Editing a nanobody against an archease domain-containing protein

A helix tyrosine, with acidic residues nearby, marked the site that a nanobody faced on a bacterial archease domain-containing protein. All structures and binding effects described here were computed, not measured.

Target sequence: MLKYKFLSHPADLKMRVWGKNQKELFINASRGMMAFLYSNCSKAGPLLKKPAKINLKAADIKALTVDWLSELLYLSDAKNICFDRFNFKKITAREIQAEVFGCPAKAQRDIKAVTYHGLEIKQTKTGWQAVILFDI

Starting nanobody: QVQLQESGGGLVQPGGSLRLSCAASGSIFTIRYMGWYRQDPGKGRELVALILDNGKIRYAGSVKGRFTISRDNAKNTVYLEMSSLKPEDTAVYYCNAMVVLPSGITQSFWGQGTQVTVSS

This is the structural model for those sequences.
Amino acid sequence: MLKYKFLSHPADLKMRVWGKNQKELFINASRGMMAFLYSNCSKAGPLLKKPAKINLKAADIKALTVDWLSELLYLSDAKNICFDRFNFKKITAREIQAEVFGCPAKAQRDIKAVTYHGLEIKQTKTGWQAVILFDI
Amino acid sequence: QVQLQESGGGLVQPGGSLRLSCAASGSIFTIRYMGWYRQDPGKGRELVALILDNGKIRYAGSVKGRFTISRDNAKNTVYLEMSSLKPEDTAVYYCNAMVVLPSGITQSFWGQGTQVTVSS
């Protein structure tokens, strides 16, 4: 099963994401975003030992999705790190406590923002699915 | 709690100018980034401009060269100087901030929105 797929869009980056549960959905969305930004994340070397910490609260699952990806984007840009491992200490519909690990990398493309436009996130009979639009 | 208050919207003719402001107040440890989104009825919010705490600025392509974002860190306030306004700039403009609270929790906050209308 595909973990994420980029879809056609005239101006921005559109991504469909799947996961068996919310944790996998968020990991797969994160890896899709990083794969767009960095062409060689998995080839950048061993993971840095010191993680970045993310501690988020949001009003609902849509806001949590946007805020999670936005915080990753911020940290990735600020530290020049492609994040590839995600240790969730807590993940609910409204809260995340996580440590994120990655490798130093140089972005080859840019994402200006994670948007609410066309945002879909839903639990299905077989798992979770999302459609996410990034302003590029 | 944290509140974002926008001001400065209104009706303006094409080619005109407006200045939006947004002040963040409440219990704030720091602000990761702050800026503006806009929304037409029935559509999702789209980026206009963001300014990050390291000073990096991001603009939507449709406003680059016409809009300027700036920040007053002492007041936790951002400004959007809008010039050469076009009818397609008509929207509700929302202030957005990603805030780290004193507890260490990070949350995004939104203002109530301010209407900008560009018509002759």
């Amino acid at each position: 099963m595909l973990k994420y797929k980029f879809l056609s869009h005239p101006a921005d980056l559109k991504m469909r994401v799947w996961g068996k549960n919310q944790k996998e959905l968020f990991i797969n969305a994160s890896r899709g975003m990083m794969a767009f930004l960095y062409s060689n994340c998995s080839k950048a070397g061993p993971l840095l030992k010191k993680p970045a910490k993310i501690n988020l609260k949001a009003a609902d699952i849509k806001a949590l999705t946007v805020d999670w990806l936005s915080e990753l984007l911020y940290l990735s840009d600020a530290k020049n790190i492609c994040f590839d491992r995600f240790n969730f200490k807590k993940i609910t519909a409204r809260e995340i406590q996580a440590e994120v690990f990655g490798c130093p990398a140089k972005a080859q493309r840019d994402i200006k923002a994670v948007t609410y436009h066309g945002l879909e996130i839903k639990q299905t009979k077989t798992g979770w699915q999302a459609v996410i639009l990034f302003d590029i | 709690q944290v509140q974002l208050q926008e001001s400065g919207g209104g009706l303006v003719q094409p080619g005109g100018s407006l200045r939006l402001s947004c002040a963040a107040s409440g219990s704030i440890f720091t602000i990761r980034y702050m800026g503006w989104y806009r929304q037409d009825p029935g559509k999702g919010r789209e980026l206009v401009a963001l300014i990050l705490d390291n000073g990096k600025i991001r603009y939507a392509g449709s406003v680059k060269g016409r809009f300027t974002i700036s920040r007053d860190n002492a007041k936790n306030t951002v400004y959007l100087e809008m010039s050469s306004l076009k009818p397609e700039d008509t929207a509700v403009y929302y202030c957005n901030a990603m805030v780290v609270l004193p507890s260490g929790i990070t949350q995004s906050f939104w203002g109530q929105g301010t209407q900008v209308t560009v018509s002759s």

Numbering runs sequentially along each chain, not by an antibody scheme. The binder's CDR1 and CDR2 loops met that tyrosine, target Y74, while CDR3 lay along the target strand from N55 to K57. Every edit was made to the template, the best binder so far.

The first design combined L to T at position 52, D to S at position 53 and M to R at position 98, and was predicted to bind worse than the template. Binder R98 formed a salt bridge with target D67, where methionine had only packed. However, the smaller T52 and S53 largely let go of target Y74, which may have outweighed the new charge pair.

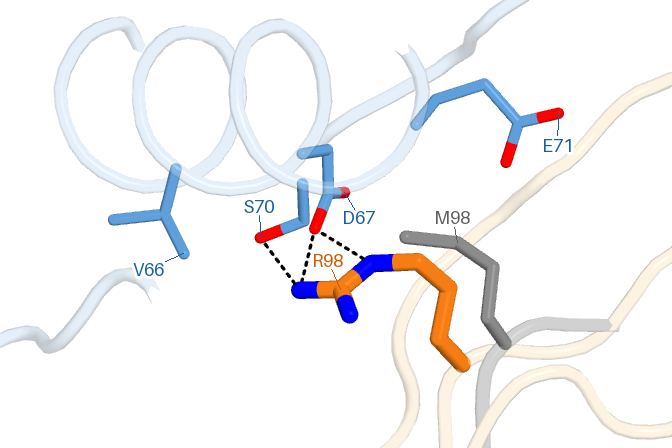
M to R at position 98, with the old side chain gray, the new one orange, and target V66, D67, S70 and E71 blue. Each close-up shows one of several predicted models, with close polar atoms joined by dashes; the discussion ignores those that don't recur across predictions.

With S to H at position 108, the complex was expected to form far less readily. Like serine, histidine hydrogen-bonded to target D67, but binder T106 lost its backbone bond to target K57. The bulky ring probably disturbed CDR3's pairing with the strand.

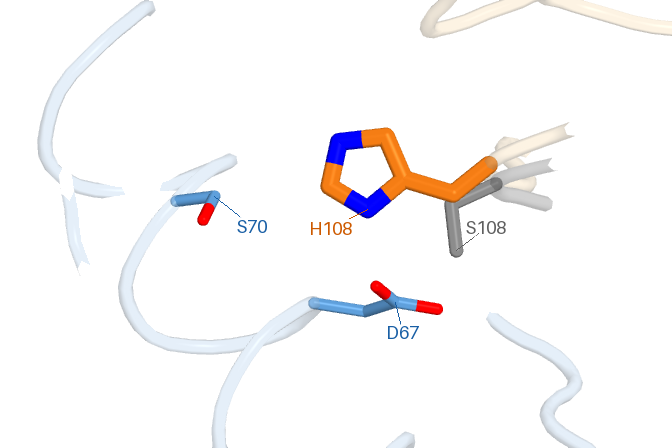
S to H at position 108, beside target D67 and S70.

The computed effect of T to S at position 106 was about neutral. Serine kept the backbone hydrogen bonds to target N55 and K57 but stopped packing against target L56, suggesting that threonine's methyl group mattered little. The starting nanobody remained the template.

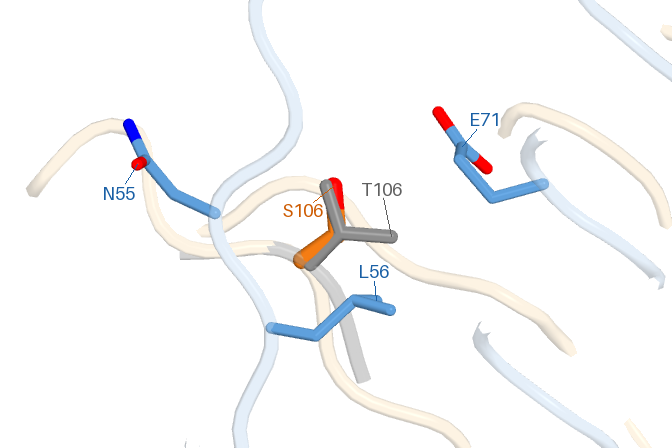
T to S at position 106, near target N55, L56 and E71.

With K to N at position 56, R to H at position 58 and M to F at position 98, the modelled complex seemed more tightly bound. Methionine had rested against target D67, whereas phenylalanine also reached target L56, S70 and E71. The CDR2 edits gave up salt bridges to target D77 and D110. Broader packing by the ring may have repaid that loss, though no edit was tested alone. This design became the template.

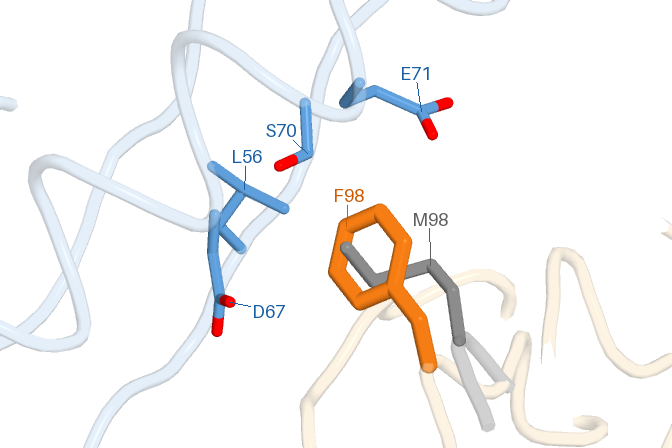
M to F at position 98, among target L56, D67, S70 and E71.

Together, I to D at position 28, D to S at position 53 and Q to R at position 107 seemed to diminish predicted affinity greatly. Position 28 had no lasting contact either way. Serine lost aspartate's hydrogen bond to target Y74, perhaps for lack of reach, and arginine left target K57, possibly repelled by its like charge.

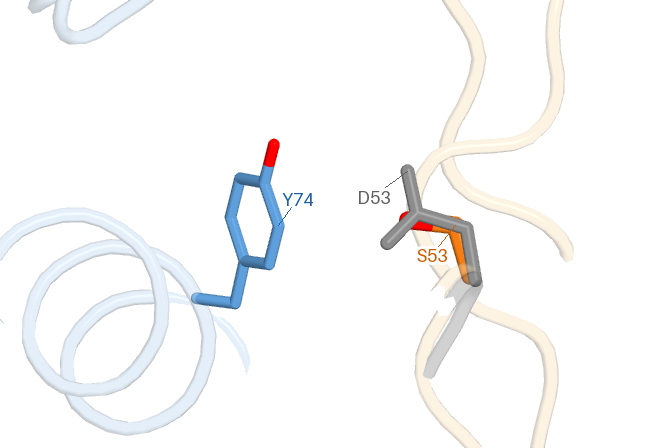
D to S at position 53 beside target Y74, with the old binder overlaid on the new pose.

A design with D to I at position 53, H to W at position 58 and I to D at position 105 was predicted to bind far worse. It had no reliable pose, so its contacts were unknown. Isoleucine could not supply aspartate's hydrogen bond to target Y74, and a charged residue at 105 plausibly suited target L56 poorly.

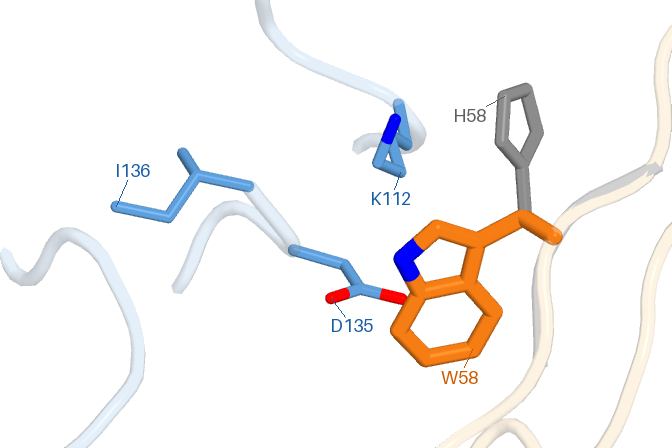
H to W at position 58, overlaid on the template's pose near target K112, D135 and I136.

After H to N at position 58 alone, the complex was expected to form less readily. Asparagine still lay against target K112 and added a hydrogen bond to its backbone. Yet binder L47 left target T115, and binder S108 lost its backbone bond to target D67, so the local gain apparently carried costs elsewhere.

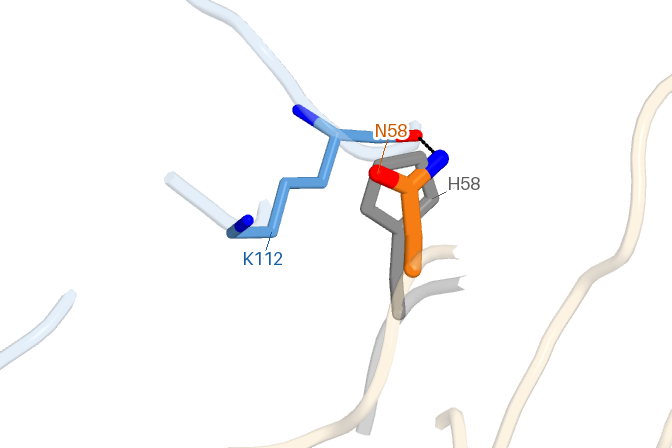
H to N at position 58, beside target K112.

The computed effect of R to F at position 32, G to N at position 104 and S to D at position 108 was strongly negative. The binder could not be placed with confidence. The edits removed the charge that had paired with target E71 and put an acid where serine had met target D67, both plausible liabilities against an acidic helix.

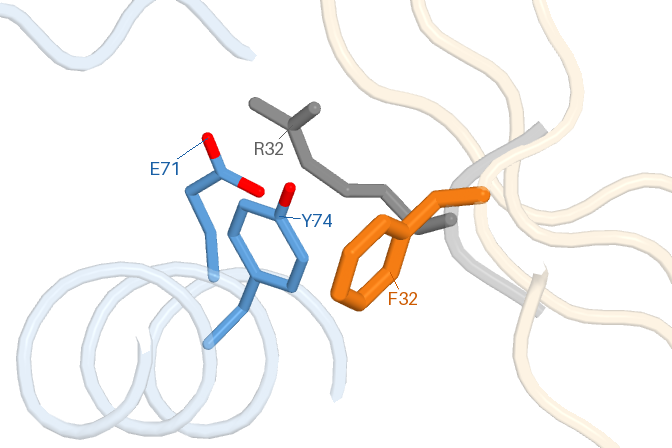
R to F at position 32, overlaid on the template's pose near target E71 and Y74.

With F to W at position 98, T to Y at position 106 and S to I at position 108, the modelled complex seemed far more loosely bound. Its geometry was uncertain. All three side chains grew where CDR3 had fitted against target L56 and D67, so crowding was one possible cause.

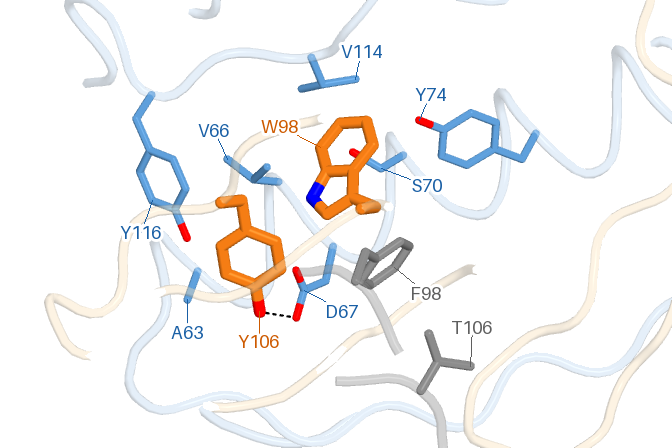
F to W at position 98 and T to Y at position 106, with target residues including D67, S70, Y74 and Y116.

Combining I to L at position 105, Q to F at position 107 and S to N at position 108 sharply diminished predicted affinity. Leucine and phenylalanine kept contact with target K57, but asparagine only grazed target D67, without serine's hydrogen bonds. Binder T106 also lost its backbone bond to target K57, as it had with histidine at 108.

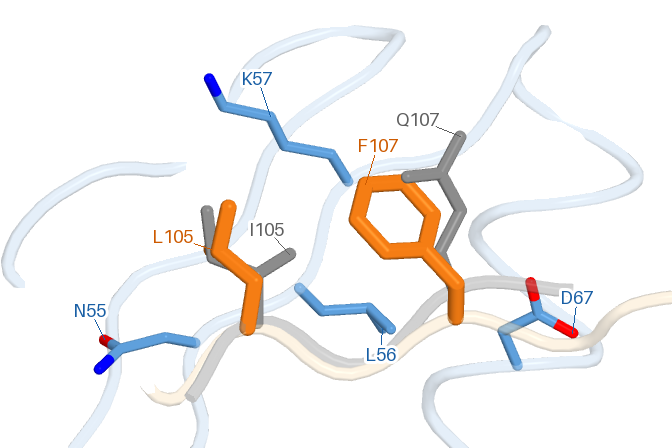
I to L at position 105 and Q to F at position 107, near target N55, L56, K57 and D67.

According to the prediction, a design with L to Y at position 50, F to S at position 98 and I to T at position 105 bound far worse. No dependable pose emerged. Small polar residues replaced hydrophobic ones that had covered target L56 and its surroundings, probably sacrificing packing. The role of position 50, previously just brushing target K112 and A113, was unclear.

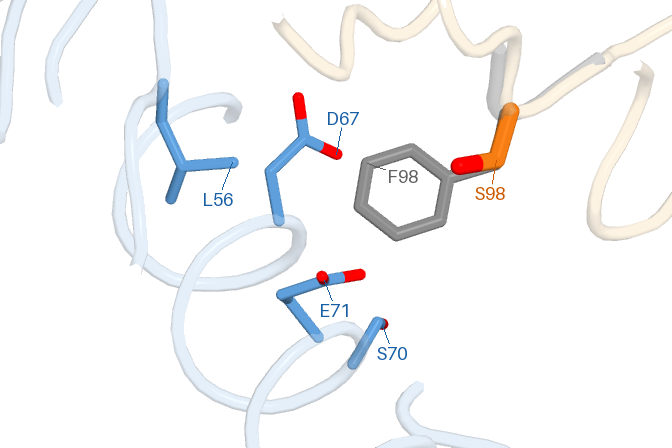
F to S at position 98, overlaid on the template's pose near target L56, D67, S70 and E71.

Following H to Q at position 58, I to N at position 105 and S to N at position 108, the complex was expected to form much less readily. The original residues had engaged target K112, the strand and D67, respectively. Weakened CDR3 contacts were plausible, but the new pose was too uncertain to show them.

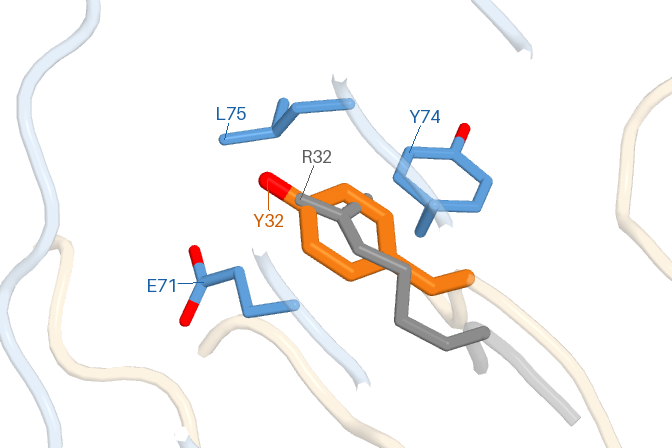
H to Q at position 58, overlaid on the template's pose near target K112, A113 and D135.

The modelled effect of R to Y at position 32 was strongly negative. Tyrosine packed against target E71 and Y74 but could not reproduce arginine's salt bridge to E71, and CDR3 lost some packing along the strand. This single edit suggested that aromatic contact was no substitute for positive charge here.

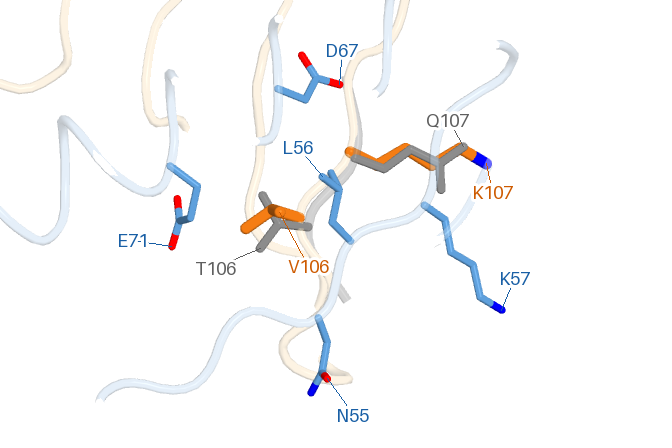
R to Y at position 32, beside target E71, Y74 and L75.

With G to H at position 104, T to V at position 106 and Q to K at position 107, the computed complex seemed more loosely bound. Histidine, like glycine, hardly met target N55, while valine preserved the backbone pairing. Lysine drew away from target K57, perhaps through repulsion, and binder F98 lost contact with target L56.

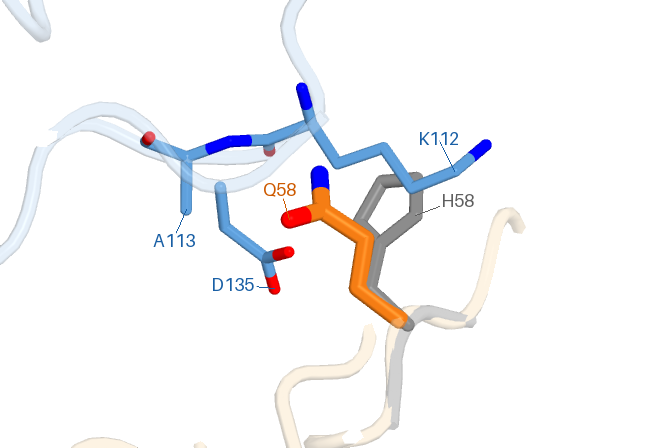
T to V at position 106 and Q to K at position 107, near target N55, L56, K57, D67 and E71.

Together, I to D at position 28, G to T at position 104 and T to S at position 106 greatly diminished predicted affinity. There was no trustworthy pose to explain why. Serine at 106 had been tolerated in the starting nanobody, casting suspicion on the other edits. Neither position had made firm target contact, so loop shape may have suffered.

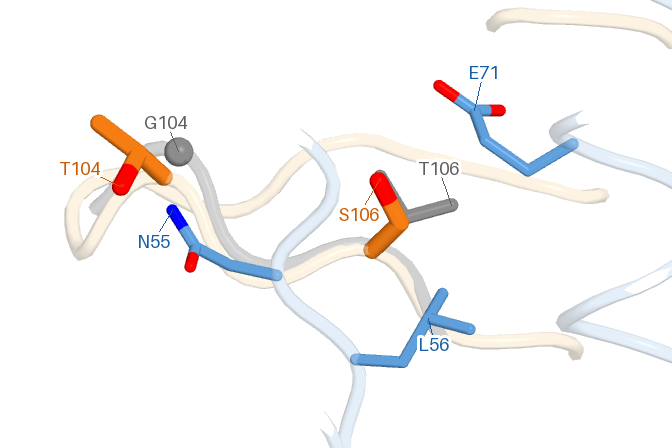
T to S at position 106 and G to T at position 104, with target N55, L56 and E71.

The design with Y to F at position 33 was predicted to bind better than the template. The template's tyrosine only skimmed target S70, whereas phenylalanine packed against it. Removing the hydroxyl probably let this CDR1 ring settle onto the helix, although binder F98 left target L56 and binder S108 lost its backbone bond to target D67. This design became the template.

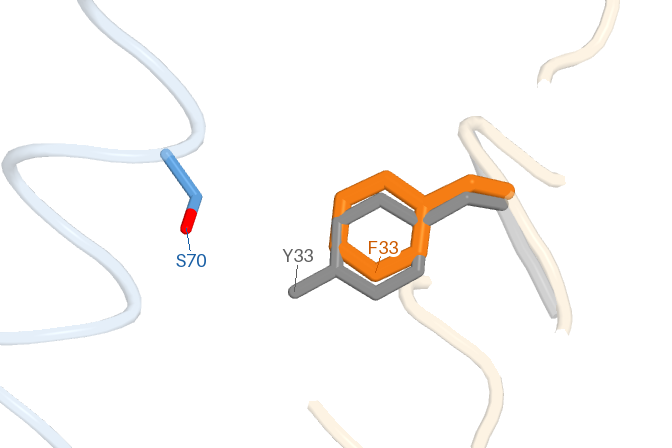
Y to F at position 33, beside target S70.

With F to T at position 33, F to T at position 98 and T to I at position 106, the complex was expected to form far less readily. Isoleucine kept the strand pairing, but the threonines lost nearly all the rings' contact with target D67, S70 and E71, and binder D53 released target Y74. Threonine was probably too small to cover the helix.

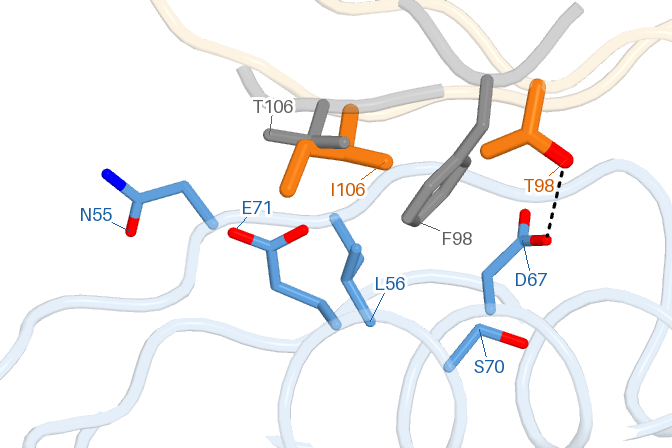
T to I at position 106 and F to T at position 98, near target N55, L56, D67, S70 and E71.

The best design overall carried Y to F at position 33, K to N at position 56, R to H at position 58 and M to F at position 98. It was predicted to bind far better than the starting nanobody, with a confidently modelled interface.

Final nanobody: QVQLQESGGGLVQPGGSLRLSCAASGSIFTIRFMGWYRQDPGKGRELVALILDNGNIHYAGSVKGRFTISRDNAKNTVYLEMSSLKPEDTAVYYCNAFVVLPSGITQSFWGQGTQVTVSS

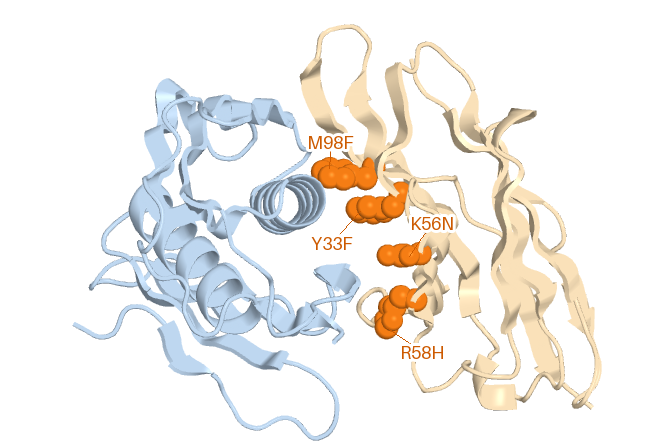
The whole final complex, with the target pale blue, the binder pale orange and the side chains that differ from the start as orange spheres.

Against the target helix, the predictions favored phenylalanine at binder positions 33 and 98, though only the edit at 33 was isolated. Around those rings they favored matched polar partners: binder R32 for target E71, binder D53 for target Y74, and the small binder S108 for target D67. Along the target strand, they favored hydrophobic I105 and uncharged Q107 in the binder, with position 106 contributing mainly its backbone. Binder H58 met target K112 and D135, while framework Y37, L47 and W110 covered target T115 and Y116.

The predictions argued against removing the charge at 32, enlarging the serine at 108 or placing asparagine at 58. Less directly, combined edits argued against shrinking the rings, replacing D53, making 105 polar or putting a positive charge at 107.